# A nanobody against an EthD family reductase

The target is an EthD family reductase from Catalinimonas, or possibly one domain of it.

Target sequence: MSKVVFIIFRKAGFSHEDCIAELRSDRHISIVSKVKGLNKEILNDVKPNANPNAPDAIGELWFDHDEAMTLAMSSPEMVAANEDASTFLDMEKTYAVMVDEYDNMG

Starting nanobody, numbered sequentially along the chain: QVQLVESGGGLVQAGGSLRLSCAASGSIGSLNVMGWYRQAPGKERELVAAINRAGDTEYADSVKGRFTISRDNAKNTVYLQMNSLKPEDTAVYYCNFRKLVIRGGRLKLEDYWGKGTPVTVSS

Structure prediction before any mutation:
């Protein structure tokens, strides 16, 4: 399993709640769902906290392996998803990383 | 850096076949996708087919069942077999190499393009 993690920050002029609503909207979800090879998308709504550097959300995209991830991340469907996201996310602050997952209790 | 060398293309009658080839060299990496885009006069460049290193593919709806993409990982070469060609397939076909890299701590997609090879399908 391969995973891309997004550290998500809202665009200026959006509240946290509006940003989460856009991420969970039928419009945004329908665009993301067209990305082939995407097994699961998890959205973590970051709870209120005092840290001014905290993101609004942490997104997880799950794939079978690195090759499937690479095809998906380079696809026109992912470009469309990123274009939609740019209308409500701060694309300068928002970033993605690849991760390896260790289940220390599993 | 990645360099792309395309071959194939030309003039063919409707119903005919062509095979395009594109060899990539340079900083290939393991997180890459190769493919073909095409651009007809007055139109935007559009995806035709893409293939990852595992052999998973994506095709434009307009070419499904007629075009087949394949790759030889040892040669870093992608092929497009174009069968049952139609006048609507007339375009300049561009080899595309995309790879995922980390730049400034961020996941980025880098694009490399071939010079393009014209394909003309006459009626």
């Amino acid at each position: 399993m391969s995973k891309v993690v997004f550290i998500i920050f809202r665009k200026a002029g959006f509240s946290h709640e509006d940003c989460i609503a856009e991420l969970r909207s039928d419009r945004h979800i329908s665009i993301v769902s067209k990305v082939k090879g995407l097994n699961k998308e998890i959205l973590n709504d970051v709870k209120p906290n005092a840290n001014p550097n905290a993101p609004d959300a942490i997104g997880e995209l799950w794939f079978d392996h690195d090759e499937a991830m690479t095809l998906a991340m380079s696809s026109p469907e992912m470009v469309a998803a990123n274009e939609d996201a740019s209308t409500f996310l701060d694309m300068e602050k928002t970033y993605a990383v690849m991760v390896d997952e260790y289940d220390n209790m599993g | 850096q990645v360099q792309l060398v395309e071959s194939g293309g030309g003039l063919v009658q409707a119903g005919g076949s062509l095979r395009l080839s594109c060899a990539a060299s340079g900083s290939i990496g393991s997180l890459n996708v190769m493919g073909w885009y095409r651009q007809a006069p007055g139109k935007e460049r559009e995806l035709v087919a893409a293939i990852n290193r595992a052999g998973d593919t994506e095709y434009a709806d307009s070419v499904k069942g007629r075009f087949t993409i394949s790759r030889d990982n040892a040669k870093n070469t992608v092929y497009l077999q174009m069968n049952s060609l139609k006048p609507e397939d007339t375009a300049v076909y561009y080899c595309n190499f995309r790879k995922l890299v980390i730049r400034g701590g961020r996941l980025k997609l880098e694009d490399y393009w071939g010079k393009g090879t014209p394909v003309t399908v006459s009626s």

All structures and binding outcomes here come from prediction, and none has been measured.

## CDR contacts along the target's helices

What does L109M in CDR3 do to the starting design?

Result: Predicted binding is about the same, so the starting design remains the reference. L109 rests against target S74, and the longer methionine also reaches M73, without a clear benefit.

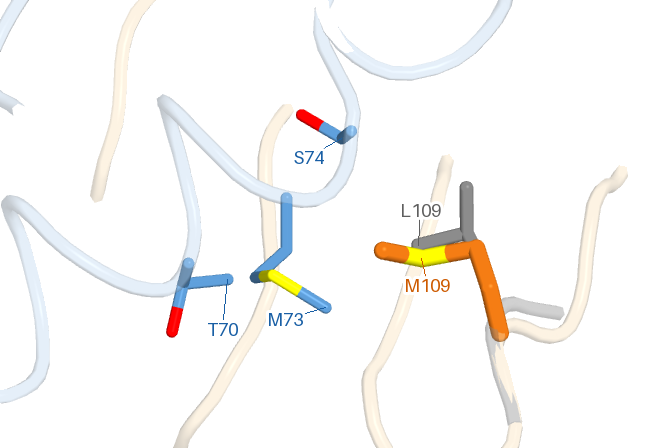
L109M beside target T70, M73 and S74, with the old side chain gray, the new one orange and target residues blue. Throughout, dashed lines are the polar contacts of just the one model drawn; the text goes by what most predictions agree on, which may be fewer bonds.

How does V33W in CDR1 fare?

Result: The variant is predicted to bind far more weakly and is dropped. V33 sits against target T70 and L71, whereas tryptophan yields no reliable pose. Its large ring probably cannot fit so close to the helix.

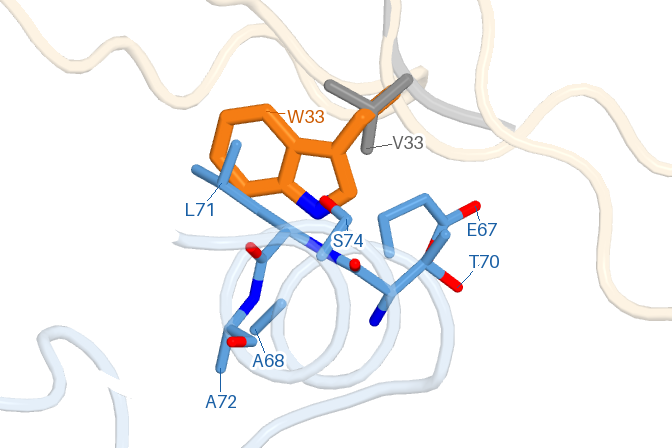
V33W laid onto the earlier pose, near target T70 and L71.

What about D56H/R98M, in CDR2 and CDR3?

Result: Predicted binding is much weaker, and the reference stands. D56 only grazes target H65, A68 and L71, while R98 contacts target S74 and hydrogen-bonds to its backbone. Methionine cannot donate that bond, but without a dependable pose neither substitution can be singled out.

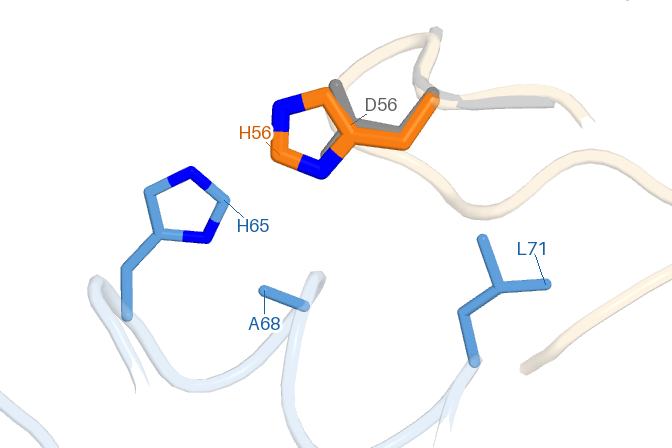
D56H laid onto the earlier pose, near target H65, A68 and L71.

How does R98K/L109M in CDR3 compare?

Result: This variant is predicted to bind more tightly and becomes the reference. K98 keeps the positive charge and the contact with target S74, though not the hydrogen bond, and M109 touches target M73 and S74. Binder N52 loses contact with target L71. Since L109M alone is neutral, the gain seems to come from lysine or from the pairing.

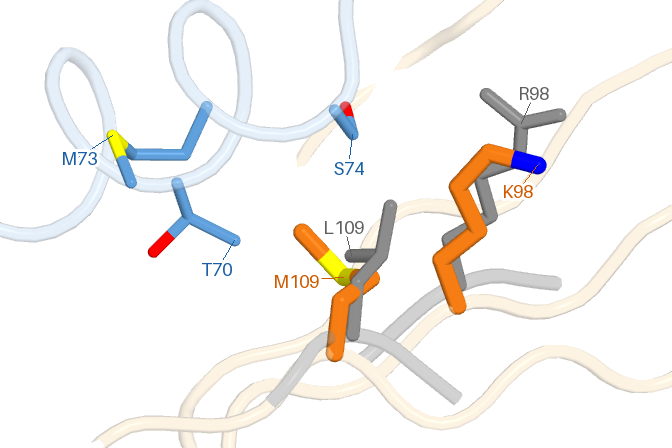
R98K/L109M beside target T70, M73 and S74.

## CDR3 at the target's strands

What follows from L107P in CDR3?

Result: The variant is predicted to bind far more weakly and is set aside. L107 lies against target V4, A96 and M98, and forms a backbone-to-backbone hydrogen bond with A96. Proline has no amide hydrogen and restricts the backbone, which may explain why no credible pose emerges.

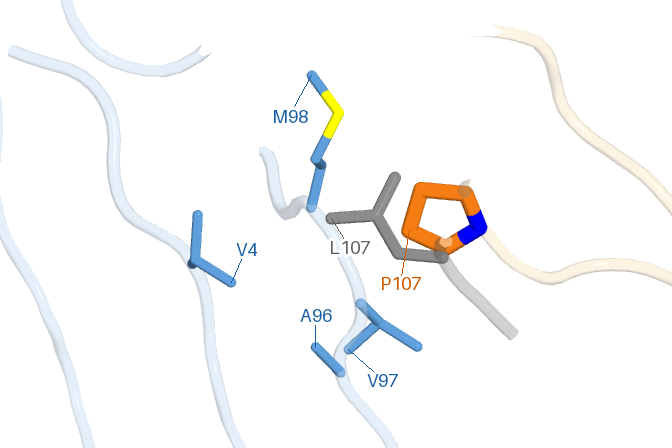
L107P beside target V4, A96, V97 and M98.

And R53A/L107H, in CDR2 and CDR3?

Result: Predicted binding barely changes, and the reference is kept. In an altered pose, A53 lacks the backbone hydrogen bond that R53 makes to target E67. H107 no longer packs against target V4 or A96, but keeps the backbone bond to A96, touches target M98 and bonds to its backbone. Backbone pairing may matter more here than leucine itself.

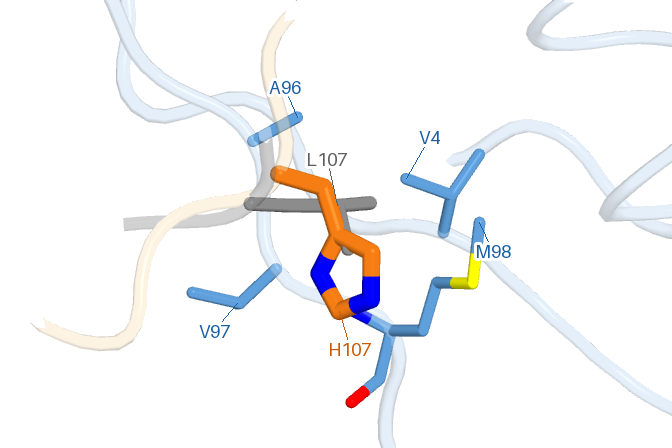
L107H beside target V4, A96, V97 and M98.

What does L31K/G105T do in CDR1 and CDR3?

Result: Much weaker binding is predicted, so neither substitution is kept. L31 nestles against target D66 and M98, and G105 brushes target V97. The variant has no reliable pose. A charge replacing leucine, or a branched residue stiffening the loop, could be responsible.

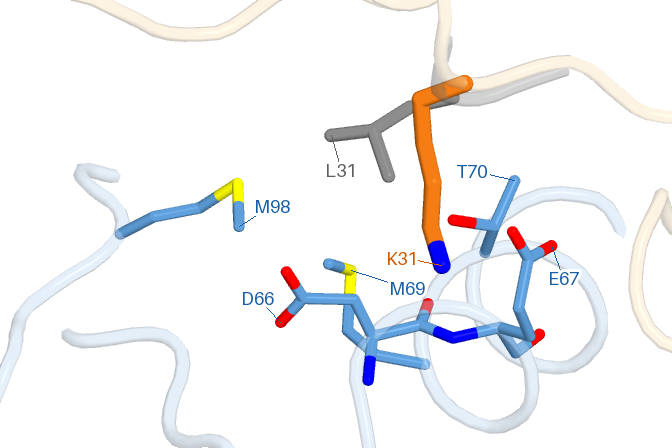
L31K laid onto the earlier pose, near target D66 and M98.

## The margins of the interface

What happens with E58Y in CDR2?

Result: The variant is predicted to bind about as tightly as the reference, which stays. E58 lies near another negative charge, target E77. Tyrosine removes that clash, contacts target P76 and E77, and hydrogen-bonds to E77, yet these attractive contacts bring no clear gain.

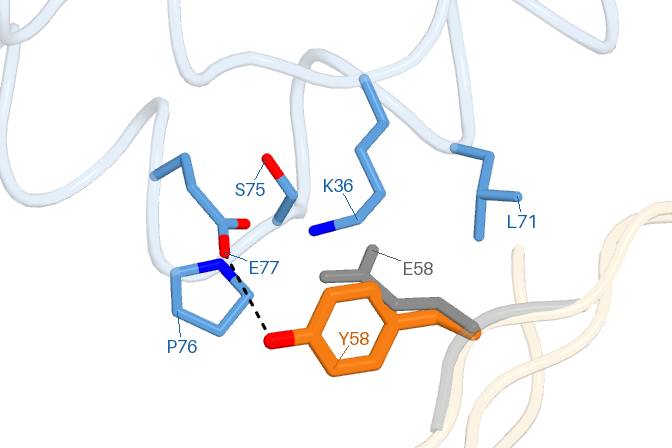
E58Y beside target K36, P76 and E77.

What is the effect of I102T in CDR3?

Result: It is predicted to bind more tightly, and joins R98K/L109M in the new reference. Neither isoleucine nor threonine touches the target consistently, so contacts do not explain this. A smaller, more polar side chain may suit the loop's shape or exposure.

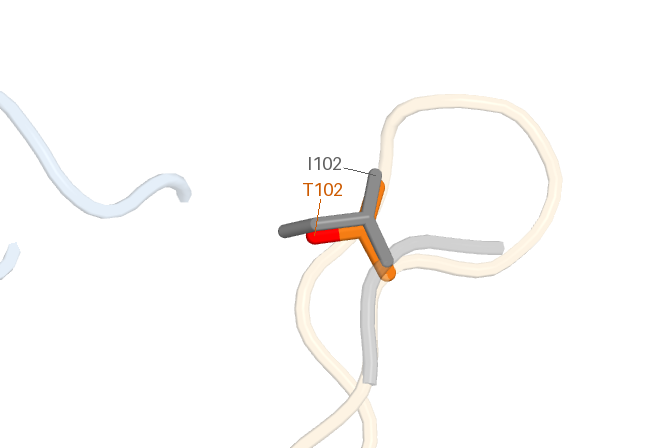
I102T, with no target residue close enough to be drawn.

## The central contacts and their neighbors

How does L31N/L100F, in CDR1 and CDR3, perform?

Result: This pair is predicted to bind far more weakly and is discarded. In the reference, L31 touches target D66 and M98, and L100 touches target T70 and M73. The variant adopts another pose, with N31 hydrogen-bonding to target S74 and F100 resting against it. Losing the leucine packing plausibly hurts, though the two effects cannot be separated.

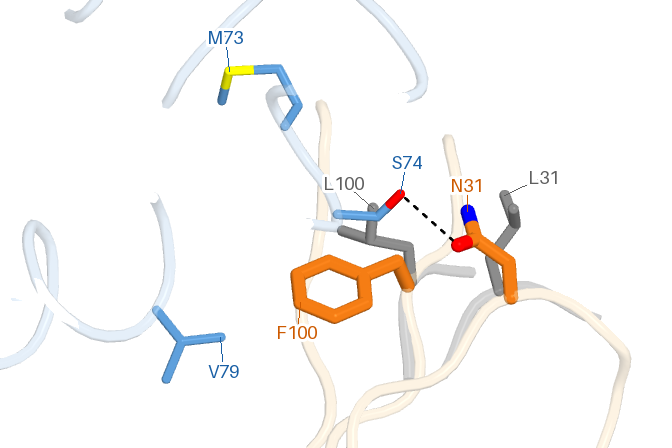
L31N/L100F near target M73, S74 and V79, with the old binder laid onto the new pose.

What comes of N52E in CDR2?

Result: Predicted binding weakens sharply, leaving the reference in place. N52 lies against target E67 and hydrogen-bonds to its backbone, while glutamate gives no trustworthy pose. It is longer, cannot donate a hydrogen bond and brings negative charge toward E67.

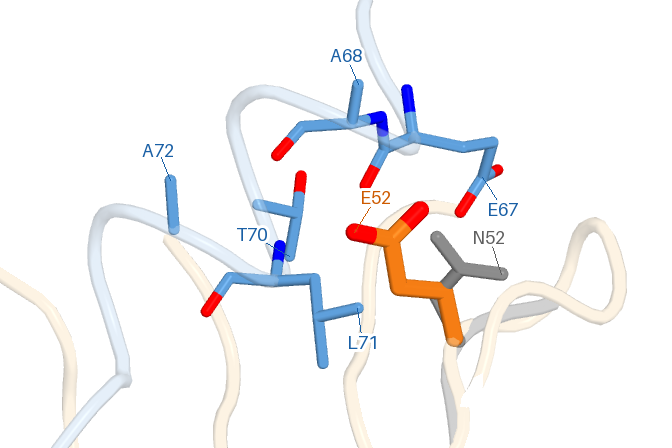
N52E laid onto the earlier pose, near target E67, A68 and L71.

What about V33I/N52Q, in CDR1 and CDR2?

Result: The variant is predicted to bind much more weakly and is not kept. Each side chain grows by one carbon, where V33 meets target T70 and L71 and N52 meets target E67. No dependable pose forms, which suggests little spare room at one or both positions.

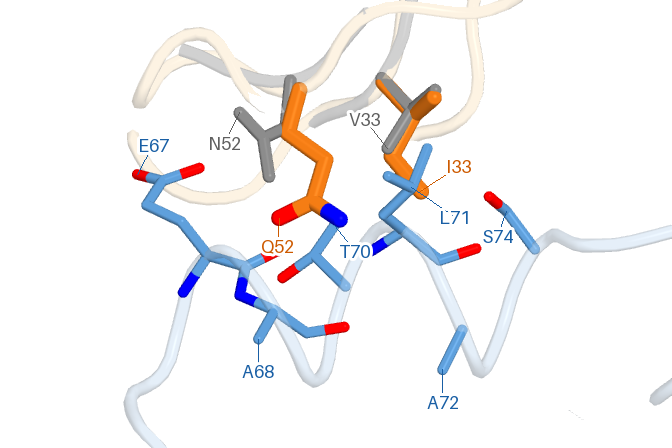
V33I/N52Q laid onto the earlier pose, near target E67, T70 and L71.

How does G105M in CDR3 turn out?

Result: Far weaker binding is predicted, and glycine stays. G105 skims target Y95, A96 and V97, whereas M105 presses against target F6, M91 and T94, and binder R53 loses its backbone bond to target E67. Accommodating a side chain may shift the loop and disturb the wider fit.

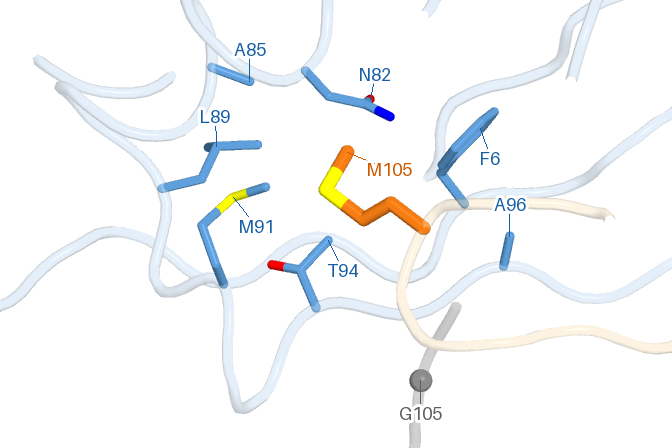
G105M near target F6, M91 and T94, with the old binder laid onto the new pose.

What does N52L in CDR2 do?

Result: It is predicted to bind far more weakly and is dropped. Leucine is close to asparagine in size, but its side chain cannot hydrogen-bond to the backbone of target E67, and no reliable pose results. Taken with the other variants here, this suggests a need for a short, polar side chain.

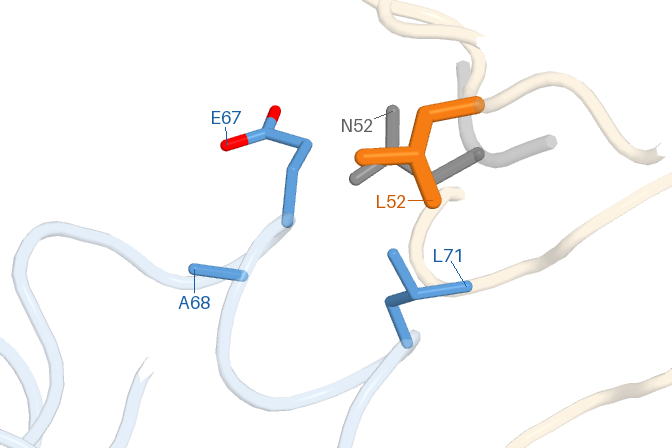
N52L beside target E67, A68 and L71.

What is the outcome of I51Q in CDR2?

Result: Predicted binding is essentially unchanged, as is the reference. Neither residue makes lasting contact with the target. Neighboring binder N52 regains its contact with target L71, to no evident advantage.

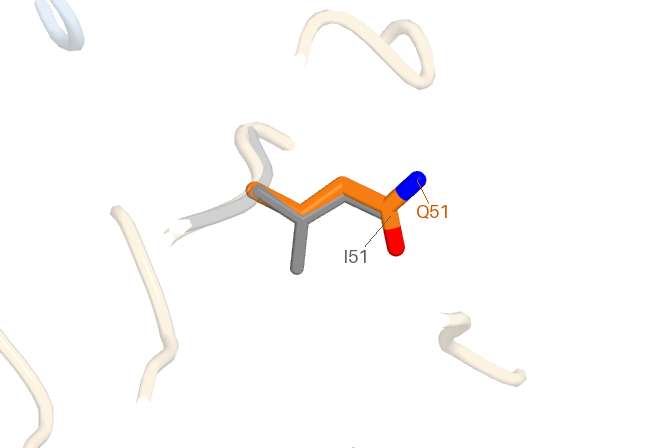
I51Q, with no target residue close enough to be drawn.

How does L31N/D56L, in CDR1 and CDR2, compare?

Result: The variant is predicted to bind much more weakly and is set aside. It replaces the leucine against target D66 and M98 and an aspartate that grazes target H65 and L71, and no convincing pose remains. Every variant lacking L31 does poorly, but each also carries a second substitution.

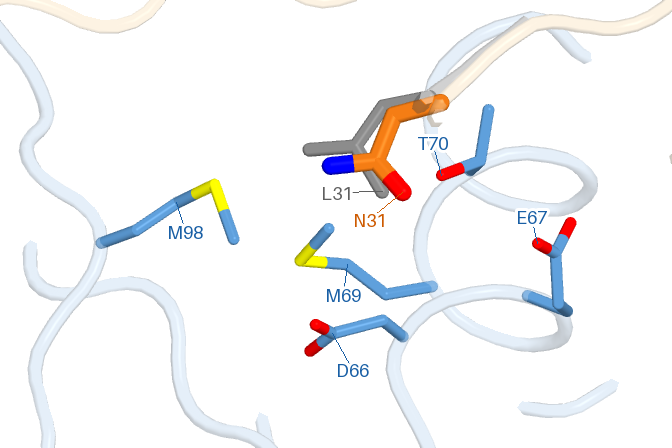
L31N laid onto the earlier pose, near target D66 and M98.

## What this target wants from a binder

The best design carries R98K/I102T/L109M. It has a confidently modelled interface and is predicted to bind far more tightly than the starting nanobody.

Final sequence: QVQLVESGGGLVQAGGSLRLSCAASGSIGSLNVMGWYRQAPGKERELVAAINRAGDTEYADSVKGRFTISRDNAKNTVYLQMNSLKPEDTAVYYCNFKKLVTRGGRLKMEDYWGKGTPVTVSS

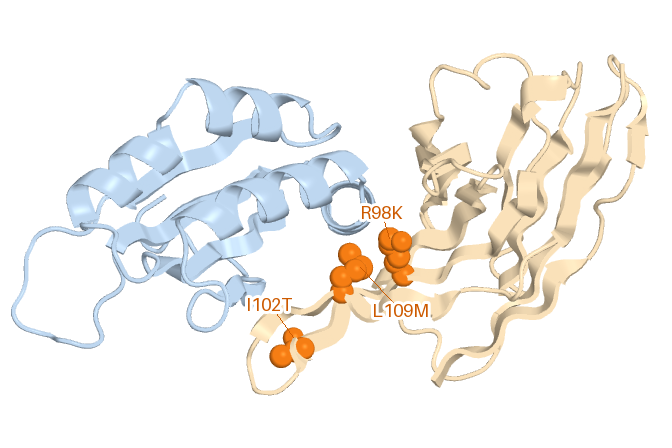
The final complex, with the target pale blue, the binder pale orange and side chains that differ from the start as orange spheres.

Along the target's helices, the predictions favor compact side chains: binder V33 against T70 and L71, and binder N52 bonded to the backbone of E67. Binder L31 and L100 supply nonpolar packing and look worth keeping, although neither is changed alone. Binder K98, paired with M109, is favored beside target M73 and S74.

At the target's strands, the predictions favor a residue at binder position 107 that can pair with the backbone of A96, and glycine at 105. Binder R106, never varied, bonds to the backbones of target E92 and T94. Away from direct contact, threonine is preferred over isoleucine at binder position 102.

The predictions argue against bulk at binder positions 33 and 105, proline at 107, and acidic or nonpolar replacements for N52. Extra contacts alone, as with L109M or E58Y, do not ensure tighter predicted binding.